Designing a minibinder against a NUDIX hydrolase

The target is a NUDIX hydrolase from the Rhizobium/Agrobacterium group: MRFYQPPSAPTARKGAGCMIMARKTGRFLMCKRAVNTPYALCWASFGGKSEGSESAEQTARREAFEETGHRIDGPVEHLFHFELSTFSFDTFIATVEEEFEPRLNSESEDASWMTLEDIPENVHDGLRAILEDKITVNRLVRHVESTSGRWCDFDRIFRKA

The starting design is a 78-residue minibinder: MEKSEKVVDVLFNAADEEKDPQLKGKIWRLGENMAFAMTNDVSIDKGKKLIDRLNATPEQREKLLEIYKKAVEIVESQ

Folding the sequences together gives this model.
């Protein structure tokens, strides 16, 4: 006699993205979201909803390519896991050798390479969550300093909640 | 926070059930917005603010607000 197996628990709702840093400058590629998109006119890194059976890392690489035209081929470092109930969002750091000119898709209207200190106040809530987490900002600063050699002003980067 | 987490779950379920691809995507983003907000506030005003970030058409906005209100009602009836 076969056991009845109940349906699997609801599938977790997943997204992922990455912050792209240029090693030679210690600057991050930030984009300004287009007027006709969610989070219009807010500055963000790159990311979106996971598709099919993608891992979080696969999602982050795919979204970076779709949004910048630049393929992230090297290793990425996990930075931050956000989770609330069945929703999760993972952010990675991707490091490229040099700043590149992104080929933006319709979701973004502008892009700029910036230091962490220069990221504008009006940011996507996912990026805000990172910048409001003291441990994560400390890890981000250590990554920039160890990888690029650029000194970071933690107090100008960390945002009190 | 527990109440808002349950509302987020109901919103994602509503996204799964929605057949219109454009509205489905915006319901998913509404769930995402509420999750990232890290709030215990499930008021109608909070829902309106979250929906304002979605750049929805007036028709979509009306449907999103009804979905949000229903999600809150479901959670509060538990």
């Amino acid at each position: 006699m076969r056991f009845y197996q109940p349906p699997s628990a609801p599938t977790a709702r997943k997204g992922a993205g990455c912050m792209i840093m240029a090693r030679k400058t210690g600057r991050f590629l930030m984009c300004k979201r287009a007027v006709n998109t969610p989070y219009a006119l807010c500055w963000a890194s790159f990311g979106g909803k996971s598709e099919g059976s993608e891992s979080a890392e696969q999602t982050a690489r795919r979204e970076a390519f779709e949004e910048t035209g630049h393929r992230i081929d090297g290793p990425v470092e996990h930075l931050f896991h956000f989770e609330l109930s069945t929703f999760s969002f993972d952010t990675f750091i991707a490091t490229v050798e040099e700043e590149f000119e992104p080929r933006l898709n319709s979701e973004s209207e502008d892009a700029s390479w910036m230091t962490l200190e220069d990221i504008p106040e009006n940011v996507h809530d996912g990026l805000r969550a990172i910048l409001e987490d003291k441990i994560t900002v400390n890890r981000l600063v250590r990554h920039v300093e160890s990888t690029s050699g650029r000194w970071c002003d933690f107090d100008r980067i960390f945002r009190k909640a | 926070m527990e109440k808002s987490e349950k509302v987020v779950d109901v919103l994602f379920n509503a996204a799964d059930e929605e057949k219109d691809p454009q509205l489905k995507g915006k319901i998913w983003r509404l769930g995402e917005n509420m999750a990232f907000a890290m709030t215990n506030d499930v008021s109608i005003d909070k829902g309106k603010k979250l929906i304002d970030r979605l750049n929805a058409t007036p028709e979509q906005r009306e449907k999103l607000l009804e979905i949000y209100k229903k999600a809150v009602e479901i959670v509060e009836s538990q």

The site on the target centers on the hydrophobic strand residues F82, L84, F87 and F89. Around them lie the basic R13 and K49, a loop carrying P38 and Y39, and a helix bearing D125 and G126. The binder meets this surface with its first two helices, with further contacts from its third helix and nearby loops. All structures here are computed, and every effect on binding comes from a calculated assessment of the interface, with no experiment behind it.

Edits always refer to the binder. Each mutant is made from the running best, initially the starting design, and compared with it.

The first mutant combines V8R and E32Y and is expected to be a weaker binder. In the first helix, V8 only grazes target L84, while E32 in the second rests on target F87. The mutant cannot be placed reliably, so its contacts are unknown. Both edits add bulk beside the hydrophobic patch, and either might crowd it.

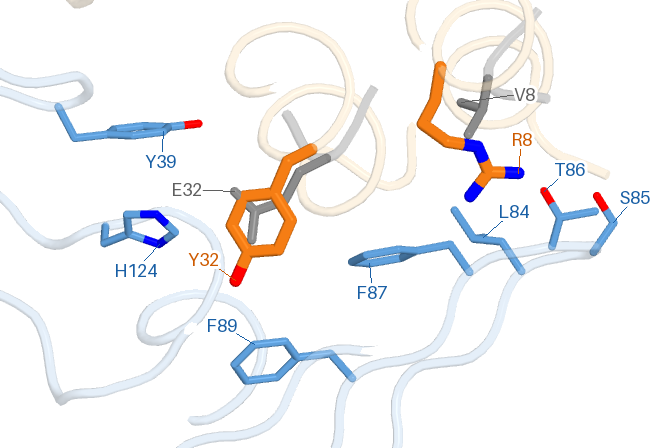
E32Y and V8R near target L84, F87 and F89, with old side chains gray, new ones orange and target residues blue. These views use one predicted model apiece and draw its polar contacts as dashes; only those that persist from model to model count as bonds in the text.

With D16S, A35S and L54A, we again expect a weaker binder. Binder D16 forms a salt bridge with target R13, A35 sits against target F82, L84 and F87, and the loop residue L54 brushes target P38. No dependable pose emerges. Serine cannot keep the salt bridge, and at 35 it brings a hydroxyl to a greasy surface; either could be costly.

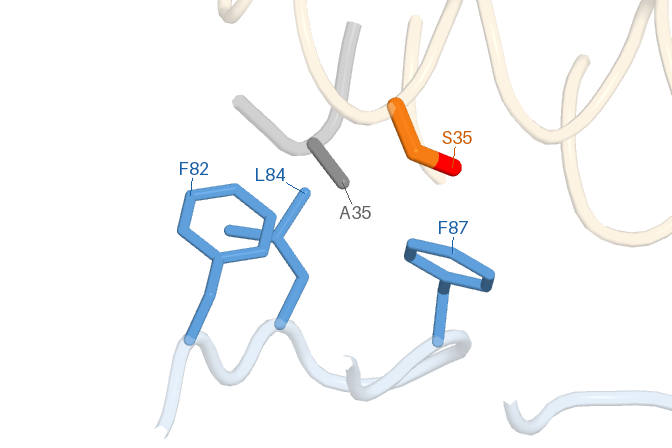
A35S with target F82, L84 and F87.

F12M, W28Y and L54F together are expected to give a much weaker binder. From neighboring helices, binder F12 and W28 both lie against target F87, with F12 also covering target R13 and W28 target K49. Flat rings suit both an aromatic partner and the long stems of basic side chains. A flexible methionine and a smaller ring may fit less well, though the new pose is too uncertain to tell.

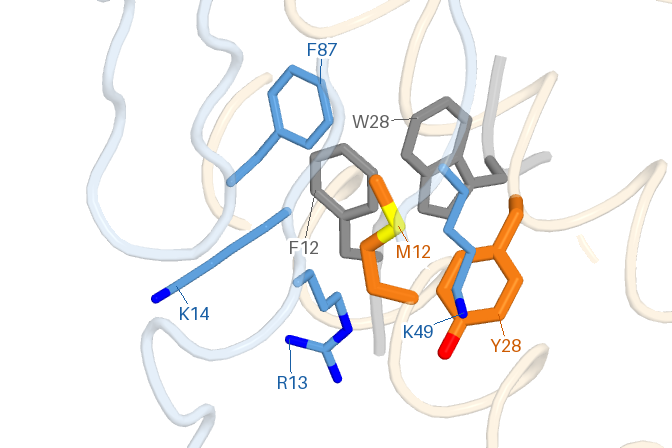
W28Y and F12M with target R13, K49 and F87.

Next come E5I, F12Y and D16E, and this mutant too is expected to bind far more weakly. Binder E5, early in the first helix, leans on target L84. The other two edits look conservative, one adding a hydroxyl and the other a methylene, but both alter partners of target R13. That corner may have little room to spare, although no trustworthy pose is available to check.

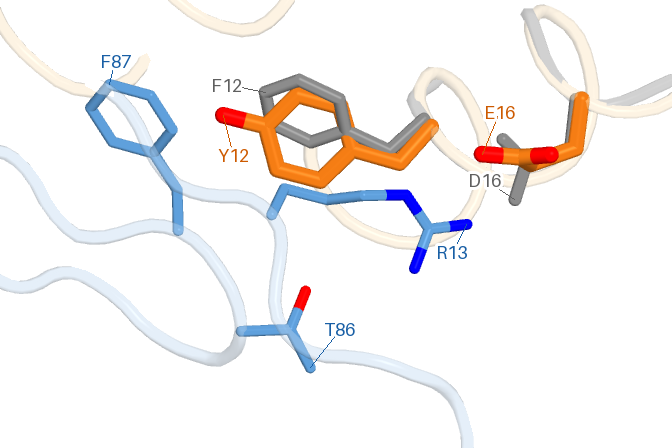
F12Y and D16E near target R13 and F87, with the mutant laid onto the earlier pose.

For M38K with K46F, expected binding is about unchanged. The binder's loop residue 38 touches target F82 as either methionine or lysine, plausibly because both offer a long aliphatic stem. Position 46, in the third helix, has no lasting target contact either way. Binder F36 picks up target H124 and L54 settles on target P38, to no net benefit, and the starting design remains the running best.

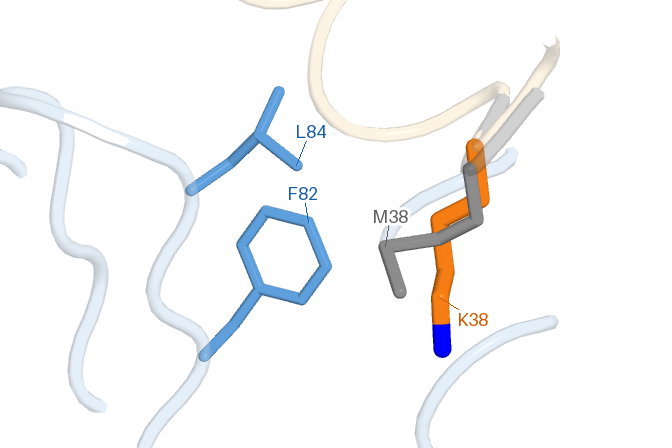
M38K beside target F82 and L84.

The mutant with E5I, N33V and R53H is expected to be a stronger binder. Isoleucine at 5 keeps the contact with target L84. In the second helix, valine at 33 trades a hydrogen bond to target Y39 for packing against target P38. In the third, R53 had a backbone hydrogen bond to target Y39 and a salt bridge to target D125, whereas histidine only skims the loop around P38.

The binder also shifts, bringing its F36 against target H124 and its M38 against target L84. Better nonpolar packing may outweigh the lost polar bonds, but no single edit can take the credit. This mutant becomes the running best.

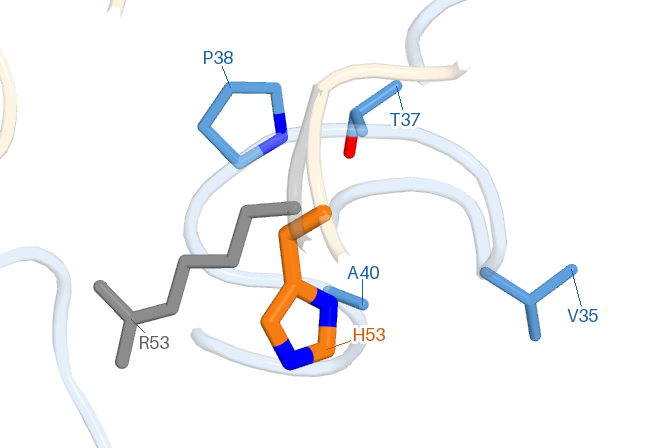
R53H near target T37, P38 and A40, with the old binder laid onto the new pose.

Adding A35G and H53T is expected to make a much weaker binder. The methyl group of binder A35 nestles against target L84 and F87, while H53 has only glancing contacts. Glycine removes that methyl and tends to loosen a helix, so it is the likelier cause, but the model finds no convincing placement.

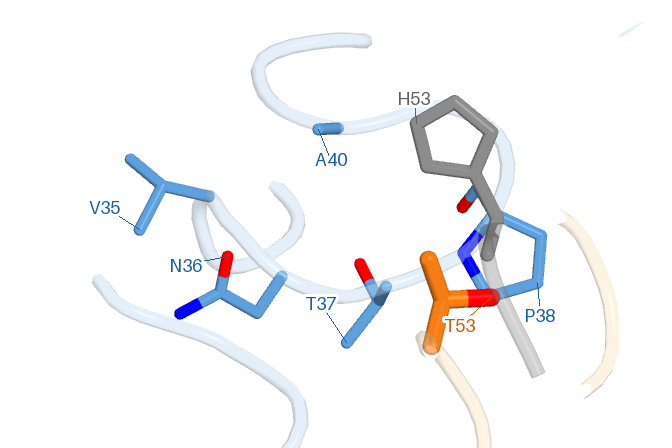
H53T beside the target loop from V35 to A40.

F12Y, A35F and L54R also yield what is predicted to be a far weaker binder. Binder 35 now carries a large ring where alanine fitted against target L84 and F87, and may simply be too big. The pose is unresolved, however, and the hydroxyl at 12 or the new charge near target P38 could contribute.

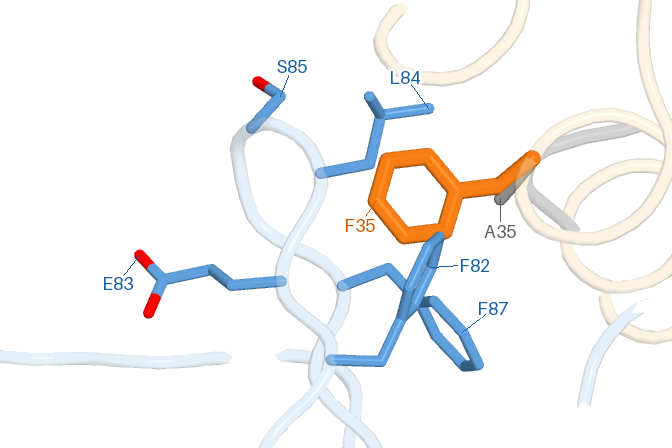
A35F near target F82, L84 and F87, with the mutant laid onto the earlier pose.

The pair F12E and E32D is expected to weaken binding greatly. Both old side chains packed against target F87. In a shifted pose, binder E12 forms a salt bridge with target R13, and D32 with target R13 and K49. Meanwhile binder N13 and D16 lose their bonds to target R13, and W28 leaves target K49. New salt bridges, and a few new contacts elsewhere, apparently cannot repay the lost packing and displaced partners.

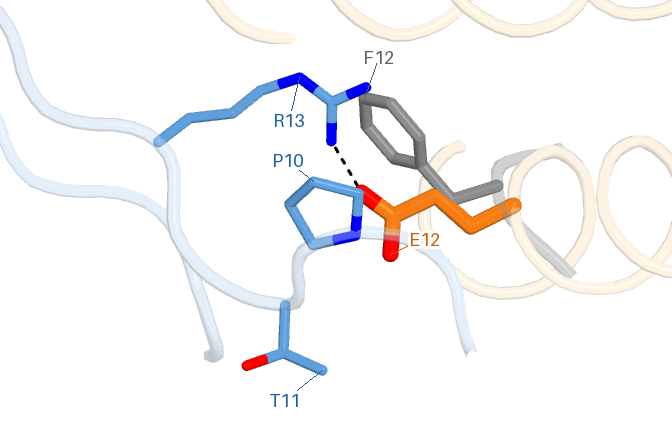
F12E near target P10, T11 and R13, with the old binder laid onto the new pose.

A mutant carrying F12Y, N13T and F36L is expected to be a much weaker binder. Binder N13 hydrogen-bonds to target R13, and threonine has a shorter reach. Binder F36, late in the second helix, lies among target F82, F87, F89, H124, D125 and G126. Leucine may fill this aromatic pocket poorly, though the binder's position is now uncertain.

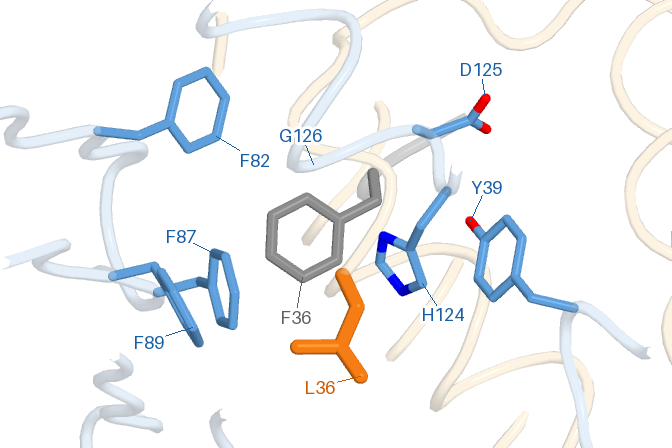
F36L among target F82, F87, F89 and H124 to G126.

With N13D and F36M, the expectation is again a far weaker binder, and no credible pose results. Binder F12 is intact this time. Aspartate at 13 could in principle pair with target R13, which points suspicion at position 36: methionine is hydrophobic but lacks a ring's broad face.

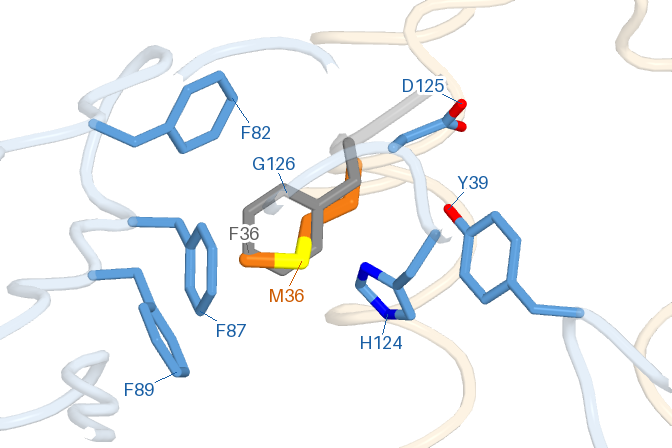
F36M with target F82, F87, F89 and H124 to G126.

I5E, N40D and H53R produce what is expected to be a stronger binder. Two of these restore starting residues. Binder E5 still rests on target L84, R53 now lies against target Y39, and loop position 40 has no regular contact before or after. Elsewhere, binder V8 meets target L84 and N55 bonds to the backbone of target N36. Binder V33 leaves target P38, and R29 moves away from the like-charged target R33. The gain may come from these small adjustments together, and the mutant takes over as the running best.

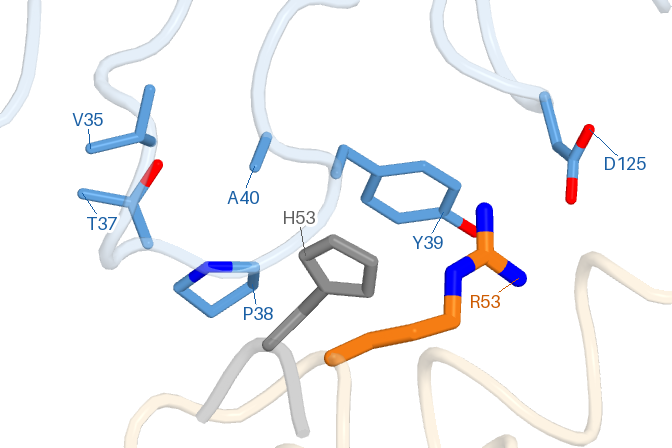
H53R near target P38, Y39 and D125.

Combining F12L, N13Q and R53E is expected to give a far weaker binder. Leucine removes the ring that faced target R13 and F87, glutamine lengthens a hydrogen-bonding partner of target R13, and glutamate reverses the charge beside target Y39. Any of these could matter, and without a settled pose we cannot separate them.

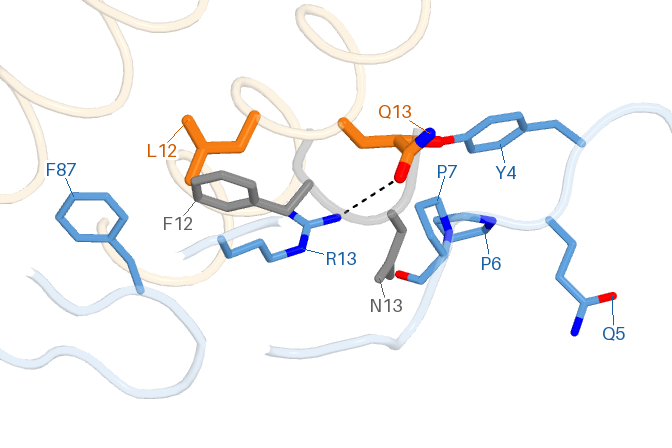
F12L and N13Q near target R13 and F87.

With A14M and V33D, we expect a stronger binder. Position 14, in the first helix, makes no consistent target contact as either residue. Binder V33 hardly reached target Y39, but aspartate forms a salt bridge with target R33 and a hydrogen bond to target H124. An acid suits these neighbors and is the more plausible source of the gain.

The pose shifts as well. Binder E5 bonds to target S85, D16 to target K49, and K26 to the backbone of target S106, while D9 releases target S85 and T86 and V8 leaves target L84. Both edits pass into the running best.

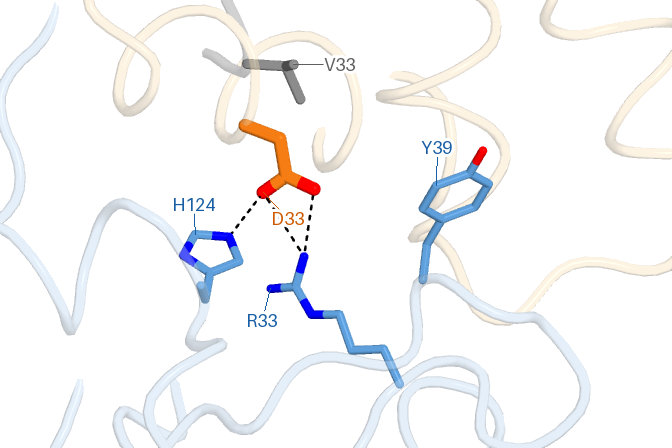
V33D with target R33, Y39 and H124.

The mutant with V8I and K46F is expected to be a stronger binder. Isoleucine at 8 just reaches target L84, and position 46 still has no steady partner. Binder M1 now meets target L84, E32 pairs with target R33, and N55 rests on target S106, while D52 loses a backbone bond to target T37. The edited residues' own contacts hardly explain the gain, which may be indirect. This is the new running best.

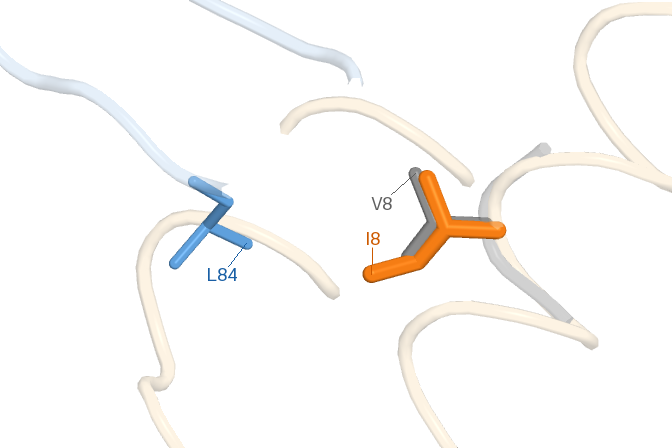
V8I beside target L84.

R29N with K49V is expected to make a weaker binder. From the second helix, binder R29 forms salt bridges with target E67 and E107 and bonds to the backbone of target G47, despite lying against the like-charged target R33. Asparagine only grazes target E107. In the third helix, valine loses the contact that binder K49 made with target Y39, and binder E32 also parts from target R33. Both positions seem to need their reach.

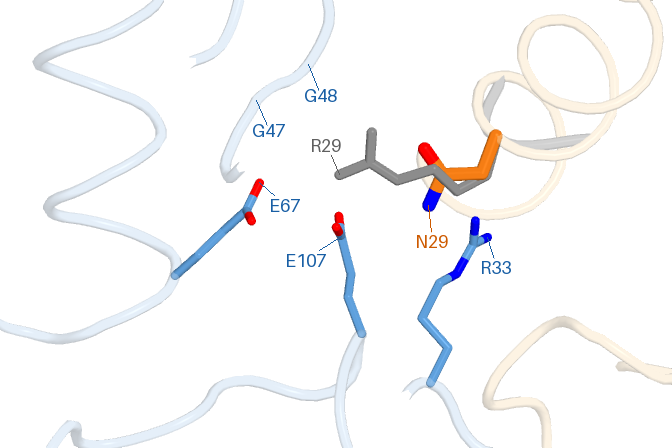
R29N among target R33, G47, E67 and E107.

For W28F, F36N and R53K, the expectation is a much weaker binder. The ring at 28 shrinks against target R13, K49 and F87, a small polar group replaces the ring at 36, and lysine replaces the arginine lying on target Y39 and L41. No reliable pose is found, though asparagine looks especially ill suited to an aromatic pocket.

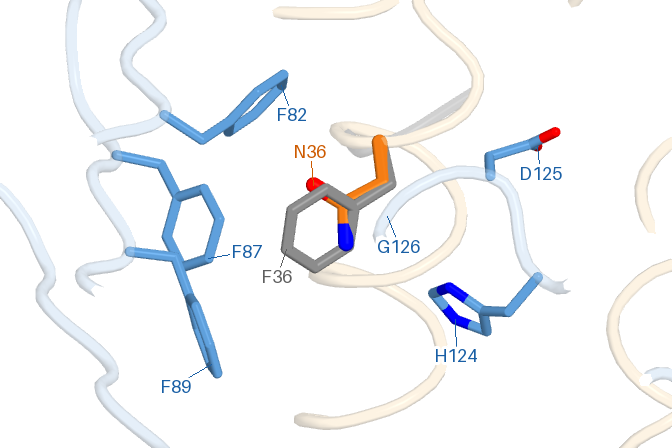
F36N near target F82, F89 and H124 to G126, with the mutant laid onto the earlier pose.

F12I, D33H and F36I are expected to yield a far weaker binder. Two interface rings become branched aliphatic groups, and position 33 loses the acid that paired with target R33. The pose is again undetermined, so the loss cannot be divided among them.

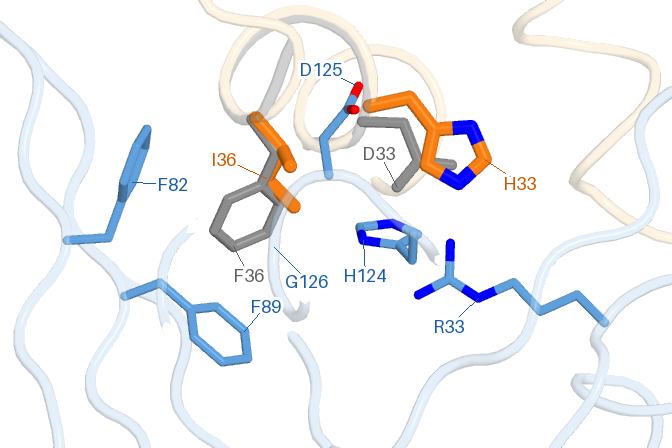
F36I and D33H near target R33, F82, F89 and H124, with the mutant laid onto the earlier pose.

The overall best comes from the V8I and K46F mutant and is expected to be a far stronger binder than the start. Its net edits are V8I, A14M, N33D, N40D and K46F, and its sequence is: MEKSEKVIDVLFNMADEEKDPQLKGKIWRLGEDMAFAMTDDVSIDFGKKLIDRLNATPEQREKLLEIYKKAVEIVESQ

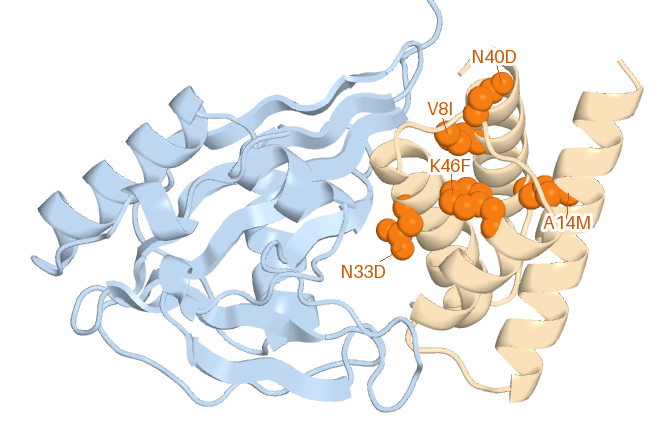
The final complex, with the target pale blue, the binder pale orange and side chains that differ from the start as orange spheres.

For this target, the predictions favor an aromatic core: binder F12 and W28 against target R13 and F87, and F36 among target F82, F89 and H124 to G126. Every mutant altering one of these rings is expected to bind far more weakly, although each also carries other edits. Beside them, alanine appears the right size at 35, while positions 5 and 38 tolerate some variety.

Around this core, the predictions favor matched polar partners: binder N13 and D16 for target R13, acids at 32 and 33 for target R33, and arginine at 29 for target E67 and E107. Long side chains at binder 49 and 53 cover target Y39. What they disfavor is trading core rings for aliphatic or charged groups, changing the size of position 35, or shortening the side chains that reach the rim.